Reading an antibody interface on a barstar family protein, one substitution at a time

The target is a barstar family protein from Sphingomonadaceae, and the sequence shown may be only one domain of it. Barstar itself is best known as the bacterial protein that inhibits the ribonuclease barnase.

Target sequence: MRTIELDASNWRSFPDFYEALLAGLGAPDWHGRNLDALIDSMVYGGINTIERPFRIQVIGVATAGKDAVDELRNAIVALVEEGAECVISGDCASIEIGPAGKAD

The binder is an antibody Fv, a heavy-chain and a light-chain variable domain. Residues are numbered sequentially along each chain as shown, not by an antibody numbering scheme.

Starting antibody, heavy chain then light chain: VH: QVQLVQSGAEVKKPGSSVKVSCKASGGTSRYLAISWVRQAPGQGLEWMGGIIIRSGTTNYAQKFQGRVTITADESTSTAYMELSSLRSEDTAVYYCARVARYEIRYLDIWGQGTMVTVSS VL: DIQMTQSPSTLSASVGDRVTITCRASRDVNKLLAWYQQKPGKAPKLLIYLASNLHSGVPSRFSGSGSGTEFTLTISSLQPDDFATYYCQQSYYDPPLTFGGGTKVEIK

Backbone model:
């Protein structure tokens, strides 16, 4: 499983979260910076260079700006609703997107 | 599989309104967005606007702003398009179509079309 | 407003011919371009998305290419089922989704 590590220690606001995450995913320059866009690319695939299964590990959360951490939490909530396995604890967070489901 | 079924053909007089329904059925999808596209006889496709069913968020083509209202009922997975102050040039087939992906916004599933005829 | 211009507007061809249809955007739309096929009396049908990705069930004789402002749809060997009108559509700009004027492919 591919693991992408993000360092949140210098994140100030929610655009910093999107910048770091989208760079780590190899997202195209037209990728939207909102939760619906993240779900579309991370869960349904075919947009970013990184395809499921993958893991995002975030370090330095405790020193990140509140606005950025709030958006990380919002993303975790949305992704858990889509079946992701996520943990946020202390200075760290992880998001795991398992293998794609079988086509119906 | 998602299927889109539209309400039946309508004949309307100038100055009146028409409301066309589009019911989505089959399959499962957290994201469901519907676009409305019309086609006058012998003419091309013209996007009118769309709606995200769950949130009710709408957008409209500038040409139709003020005359078109798009609504949805999440509980029945049904979208509606109402066009007011009808004129003869509004005679067209009106299609609903599913927006396949939030980011890419291509129309992968289309309803059968609803003919609206505006005549005296 | 973005303008999508298709050429030619009408094209006459025979079964077995290689057919190329062009779509030009007035502004850069990256790869956010789709192609549709429509037969008289029927709803349009998606052929290609993201400029070059074939939609499920579309025959491999269809292909798409291009990015930015110039796009092509190619049918490598025209079949009887392919006589139809073809539309391009961009989705790069927030509003609106914009269609080209269409290209009608007719029997020669």

The modelled site combines acidic helix residues (D36, D40, E81, E82), the helix residues A37 and Y44, and a loop region with W30, G32, G45 and I47. In the starting antibody, heavy-chain R30 pairs with E81 and E82, and heavy-chain R101 with D40. Heavy-chain Y102, E103 and I104 cover the middle of the site, while light-chain N30, L32 and Y92 rest against W30. Structures and binding effects alike are computed: presumably reasonable guesses, not measured results.

Is light-chain L32E tolerated without loss of affinity? L32 sits in CDR-L1, where its nonpolar side chain packs against the target's W30. No, the predicted loss of affinity is large. The model cannot place E32 with any certainty, so its new contacts are unknown. A likely reason is that a charged side chain is a poor replacement for a nonpolar one against tryptophan. The parent sequence stays as it is.

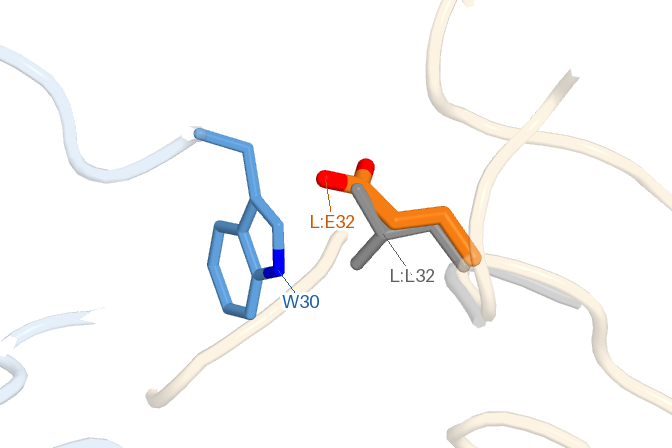
Light-chain L32E laid onto the earlier design's pose, with the old side chain in gray, the new one in orange and target residue W30 in blue. Dashes in these pictures mark polar contacts in a single prediction; the description keeps to bonds found in a majority of the models.

Does combining heavy-chain Y31R + light-chain L32P strengthen how the binder holds onto the target? Y31, in CDR-H1, has no lasting contact with the target, while L32 packs on W30. No, binding is predicted to get much weaker. Neither new residue is positioned reliably, so the contacts do not explain the loss, and the pair cannot show which substitution matters more. The parent sequence is kept.

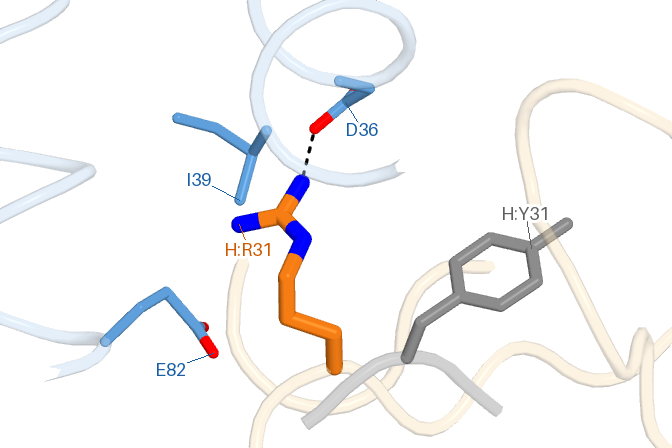
Heavy-chain Y31R, shown with target residues D36, I39 and E82.

How does heavy-chain I104F change affinity for the target? I104 lies in CDR-H3 and packs on the target's I47. It probably lowers affinity, and by a large margin. The pose of F104 is too uncertain to read contacts from. Both side chains are nonpolar, so the greater size of phenylalanine may be what this version of the interface fails to accommodate. The parent sequence does not change.

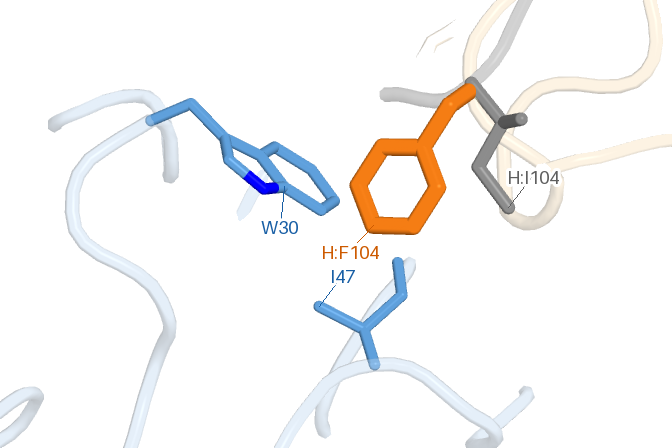
Heavy-chain I104F laid onto the earlier design's pose, with target residues W30 and I47.

What happens to binding if we go with light-chain N30K + Y93G? N30, in CDR-L1, packs on W30. Y93, in CDR-L3, makes no settled contact. Binding is predicted to improve. K30 still packs on W30 and now also forms a salt bridge with the target's D29, while G93 touches nothing consistently. The added positive charge beside an aspartate is a plausible source of the gain, but the two substitutions are not separated here. This variant becomes the parent sequence.

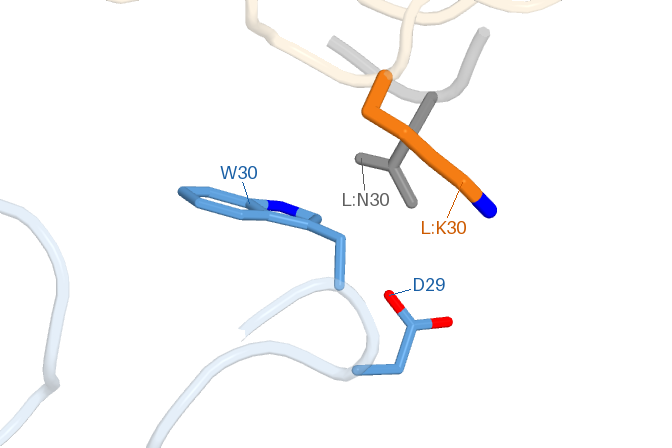
Light-chain N30K, with target residues D29 and W30.

Is heavy-chain I104E tolerated without loss of affinity? In the new parent sequence I104 still packs on I47. No, a large loss of affinity is expected. E104 has no dependable modelled position. Putting a negative charge where a nonpolar side chain met isoleucine, on a site already rich in acids, probably works against binding. The variant is set aside.

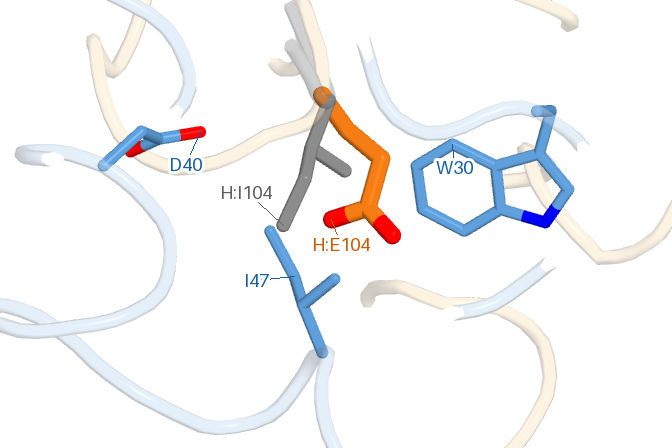
Heavy-chain I104E laid onto the earlier design's pose, with target residues W30, D40 and I47.

Does heavy-chain I104Y strengthen how the binder holds onto the target? The residue being replaced is the same isoleucine, packed on I47. No, binding is predicted to become much weaker. Y104 is not confidently placed either. Tyrosine is both bulkier and more polar than isoleucine, and either difference could contribute. The parent sequence remains in place.

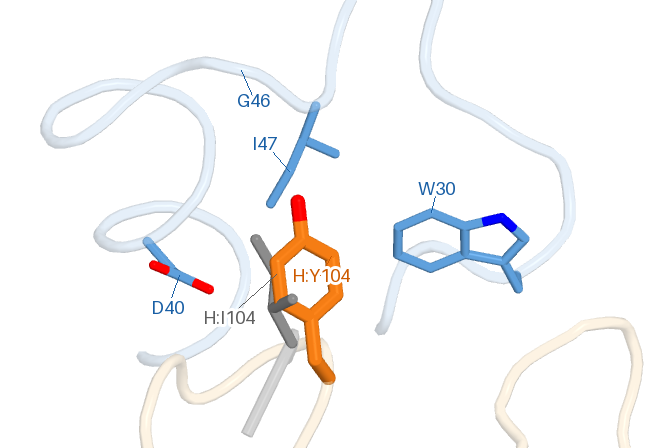
Heavy-chain I104Y, with target residues W30, D40, G46 and I47.

How does heavy-chain S29R + light-chain L32A change affinity for the target? S29, in CDR-H1, has no firm contact, and L32 packs on W30. The pair probably lowers affinity. R29 only grazes the target's D104, A32 no longer holds W30, and the nearby light-chain K30 loses its salt bridge with D29. Alanine's smaller side chain may simply offer too little nonpolar surface, though S29R could also play a part. The parent sequence is retained.

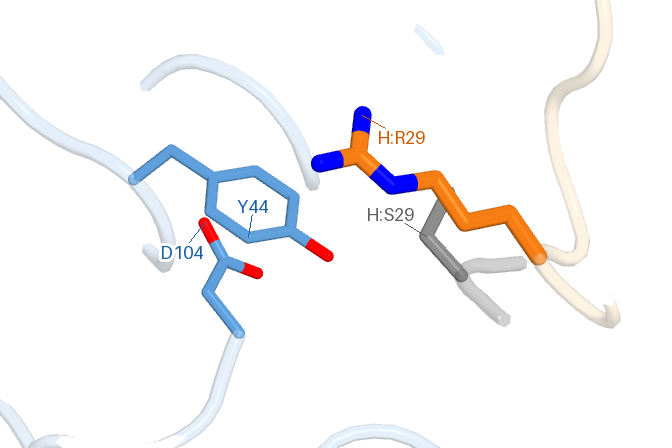
Heavy-chain S29R, with target residues Y44 and D104.

What happens to binding if we go with heavy-chain E103N? E103 is central to CDR-H3: it packs on W30, H31, A37, D40 and I47, its side chain hydrogen-bonds to the backbone of G32, and its own backbone hydrogen-bonds to D40. Binding is predicted to improve. N103 keeps all of these contacts and adds side-chain hydrogen bonds to D40 and to the backbone of A37. Nearby, R101 now packs on I47 and I104 on W30. Removing a negative charge that faced D40 likely helps, and as the only substitution it can take the credit. The variant becomes the parent sequence.

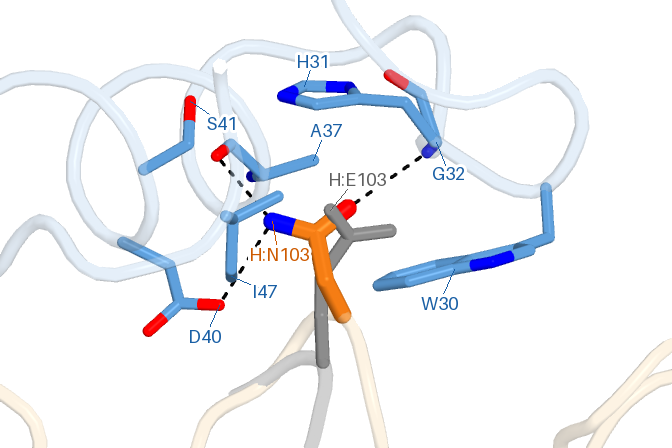
Heavy-chain E103N, with target residues W30, H31, G32, A37, D40, S41 and I47.

Is heavy-chain R101F + light-chain L32Q tolerated without loss of affinity? R101, in CDR-H3, forms a salt bridge with D40, hydrogen-bonds to the backbone of D40 and G45, and packs on D40, Y44 and I47. L32 packs on W30. No, affinity is predicted to fall sharply. Neither new side chain is modelled with confidence. Phenylalanine has no charge to pair with D40, which may account for much of the loss, but L32Q changes at the same time. The parent sequence carries on unaltered.

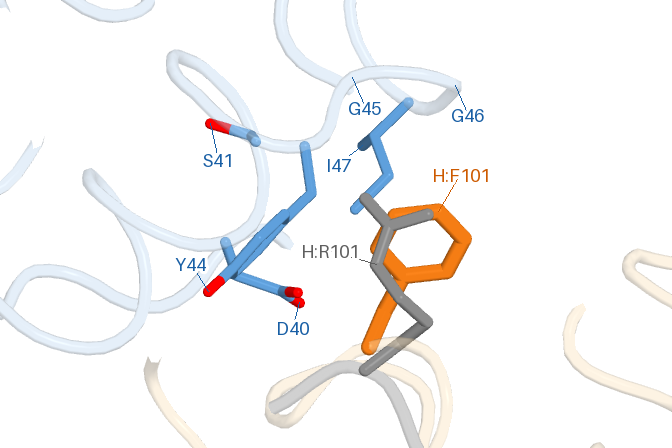
Heavy-chain R101F, with target residues D40, S41, Y44, G45, G46 and I47.

Does heavy-chain R54V + R101S strengthen how the binder holds onto the target? R54, in CDR-H2, forms a salt bridge with D36, and R101 holds D40 as just described. No, binding is predicted to get far weaker. V54 finds no lasting contact, and S101 retains only a hydrogen bond to D40. Y102 also stops packing on A37, and N103 on D40. Together the substitutions remove two positive charges from an acidic surface, a probable cause that cannot be divided between them. The parent sequence stands.

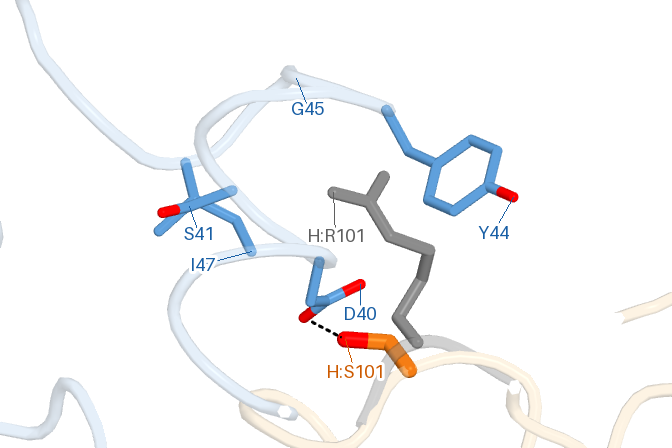
Heavy-chain R101S, with target residues D40, S41, Y44, G45 and I47.

How does heavy-chain Y102I + light-chain L32P change affinity for the target? Y102, in CDR-H3, packs on D36, A37 and D40, and its backbone hydrogen-bonds to D40. L32 packs on W30. The pair probably leaves affinity unchanged. I102 still packs on D36 and D40, and P32 still packs on W30, although R101 loses its packing on Y44 and N103 its packing on W30 and D40. The nonpolar contact kept at both positions may offset those losses. The parent sequence is not replaced.

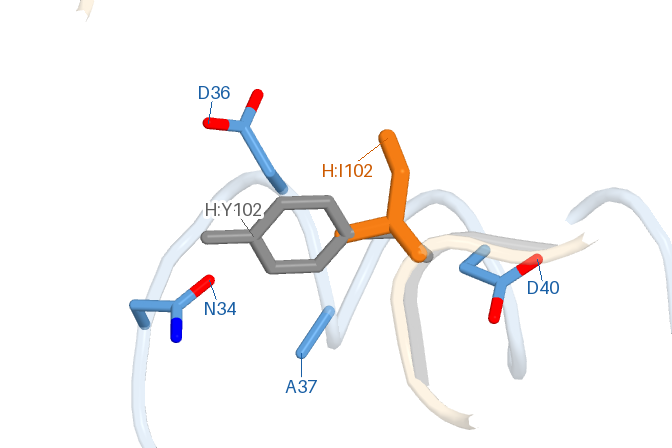
Heavy-chain Y102I, with target residues N34, D36, A37 and D40.

What happens to binding if we go with heavy-chain R30K + Y31F? Both residues are in CDR-H1. In this parent sequence R30 lies only loosely near E81 and E82, while Y31 packs on D36, I39 and Y44. Nothing much, by prediction; binding is roughly unchanged. K30 packs on Y44, F31 has no stable contact, and R101 no longer packs on Y44. The substitutions do preserve a positive charge at 30 and an aromatic ring at 31, which may be why little changes. The parent sequence stays.

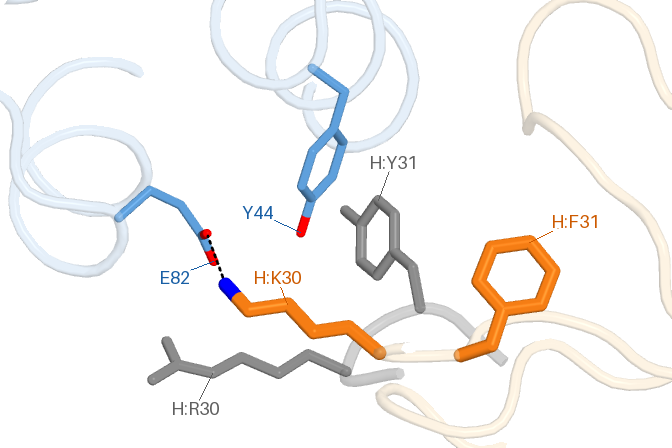
Heavy-chain R30K + Y31F, with the old binder laid onto the new pose and target residues Y44 and E82.

Is light-chain Y92W tolerated without loss of affinity? Y92, in CDR-L3, packs on W30. Yes, it is expected to be tolerated, with affinity about the same. W92 also packs on W30, so one aromatic side chain seems to stand in for another. With no predicted gain, the variant is not carried forward.

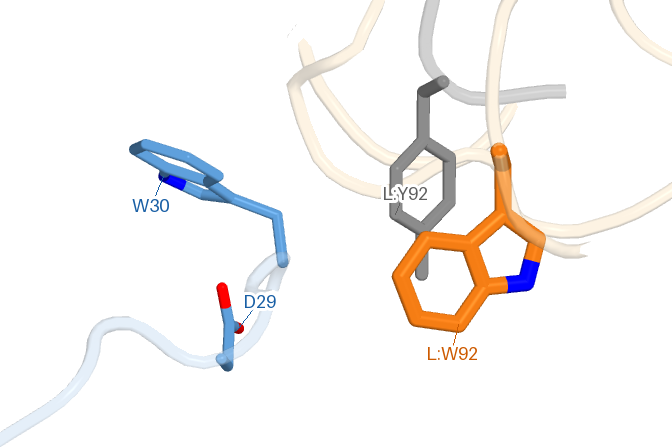
Light-chain Y92W, with target residues D29 and W30.

Does heavy-chain Y102T strengthen how the binder holds onto the target? Y102 offers packing on D36, A37 and D40, plus its backbone hydrogen bond to D40. No, binding is predicted to stay roughly where it was. T102 keeps the backbone hydrogen bond and gains a side-chain one to the backbone of D36, while its packing goes and R101 loses contact with Y44. A small polar side chain may be trading packing for hydrogen bonding. The parent sequence is unchanged.

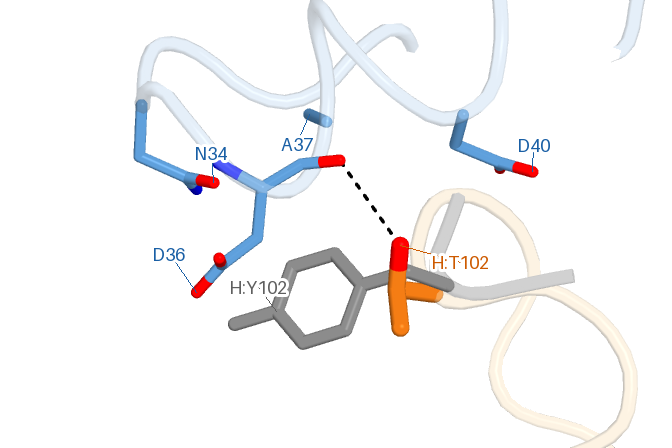
Heavy-chain Y102T, with target residues N34, D36, A37 and D40.

How does heavy-chain Y31F + Y102M change affinity for the target? Y31 packs on D36, I39 and Y44; Y102 has the contacts just listed. The pair probably raises affinity. F31 packs on I39, Y44 and E82, M102 packs on D36 alone, and R30 now packs on E82. Against that, R101 loses its packing on Y44 and N103 its packing on D40. Less polar side chains may suit this part of the site, but the gain belongs to the pair, not to either substitution. This variant becomes the parent sequence.

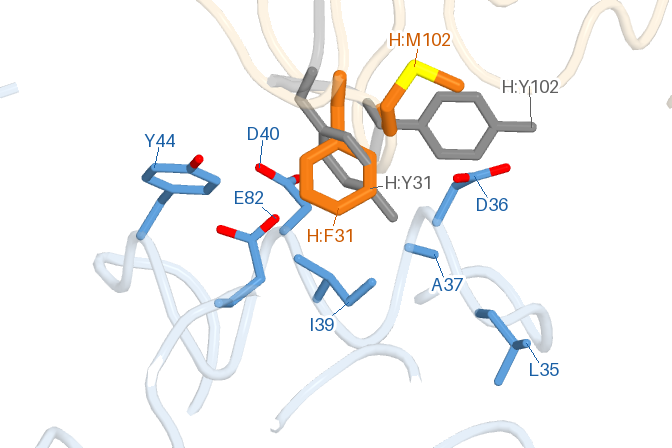
Heavy-chain Y31F + Y102M, with target residues L35, D36, A37, I39, D40, Y44 and E82.

What happens to binding if we go with heavy-chain F31R + I104F? F31 packs on I39, Y44 and E82, and I104 packs on W30. Binding is predicted to stay about the same. R31 forms salt bridges with D36 and E82, and F104 packs on W30 and I47. N103 packs on D40 again and light-chain K30 regains its salt bridge with D29, but R30 stops packing on E82. Charge pairing may be replacing nonpolar contact at 31 at little net cost. The parent sequence is kept.

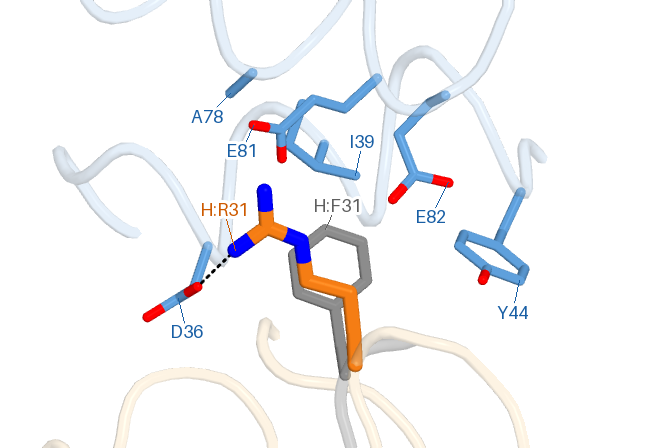
Heavy-chain F31R, with target residues D36, I39, Y44, A78, E81 and E82.

Is heavy-chain F31R, made alone, tolerated without loss of affinity? F31 again starts out packed on I39, Y44 and E82. Yes, it is predicted to be tolerated, with affinity essentially unchanged. R31 forms a salt bridge with D36 and packs on I39. Light-chain K30 again pairs with D29, and R30 again loses its packing on E82. Here too, a new charge pair plausibly balances the lost aromatic contact. The parent sequence is therefore unchanged.

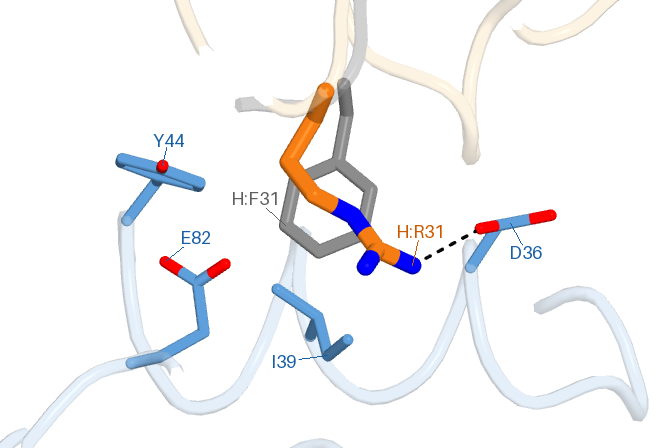
Heavy-chain F31R as a single substitution, with target residues D36, I39, Y44 and E82.

The best design overall is the parent sequence carrying heavy-chain Y31F, Y102M and E103N with light-chain N30K and Y93G. It is predicted to bind far better than the starting antibody, though the model is only moderately confident in its interface.

Best design, heavy chain then light chain: VH: QVQLVQSGAEVKKPGSSVKVSCKASGGTSRFLAISWVRQAPGQGLEWMGGIIIRSGTTNYAQKFQGRVTITADESTSTAYMELSSLRSEDTAVYYCARVARMNIRYLDIWGQGTMVTVSS VL: DIQMTQSPSTLSASVGDRVTITCRASRDVKKLLAWYQQKPGKAPKLLIYLASNLHSGVPSRFSGSGSGTEFTLTISSLQPDDFATYYCQQSYGDPPLTFGGGTKVEIK

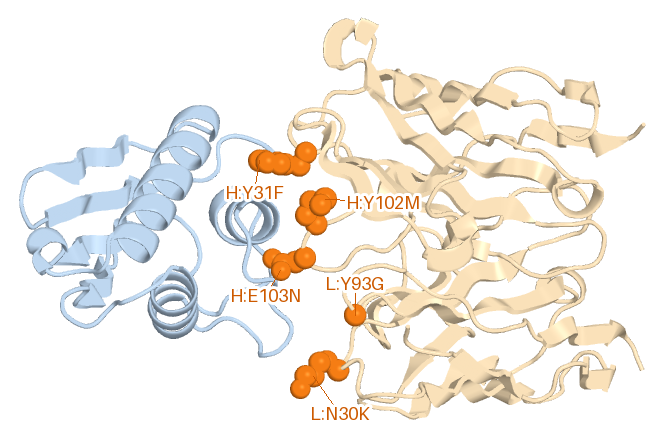
The whole complex, with the target in pale blue, the binder in pale orange and the side chains that differ from the start as orange spheres.

What does this target want from a binder? The predictions favor positive charge facing its acidic residues. Heavy-chain R101, set against D40, looks most important: both variants that replace it are predicted to be far worse, though each carries a second substitution. Heavy-chain 30 appears to need a positive charge near E82, with lysine an acceptable alternative when paired with Y31F. Light-chain K30 suits D29 and W30, though it arrives together with Y93G.

At heavy-chain 103, asparagine is favored over glutamate, a result that rests on a single substitution. At heavy-chain 104, isoleucine is the safest choice. Glutamate, tyrosine and phenylalanine each do badly alone, yet phenylalanine is tolerated later alongside F31R, so that position depends on its surroundings.

Around W30, the light chain should offer nonpolar or aromatic surface: leucine at 32, and tyrosine or tryptophan at 92. Glutamate at 32 is clearly disfavored. Alanine and glutamine appear only in weaker pairs, and proline fails in one pair but holds up in another.

Heavy-chain 102 is forgiving, with threonine alone or isoleucine in a pair changing little, and methionine belonging to a favorable pair. Heavy-chain 31 accepts phenylalanine or arginine in the best design, although arginine did poorly in an early pair. Above all, the predictions advise against placing negative charge at light-chain 32 or heavy-chain 104, and against giving up the arginine at heavy-chain 101.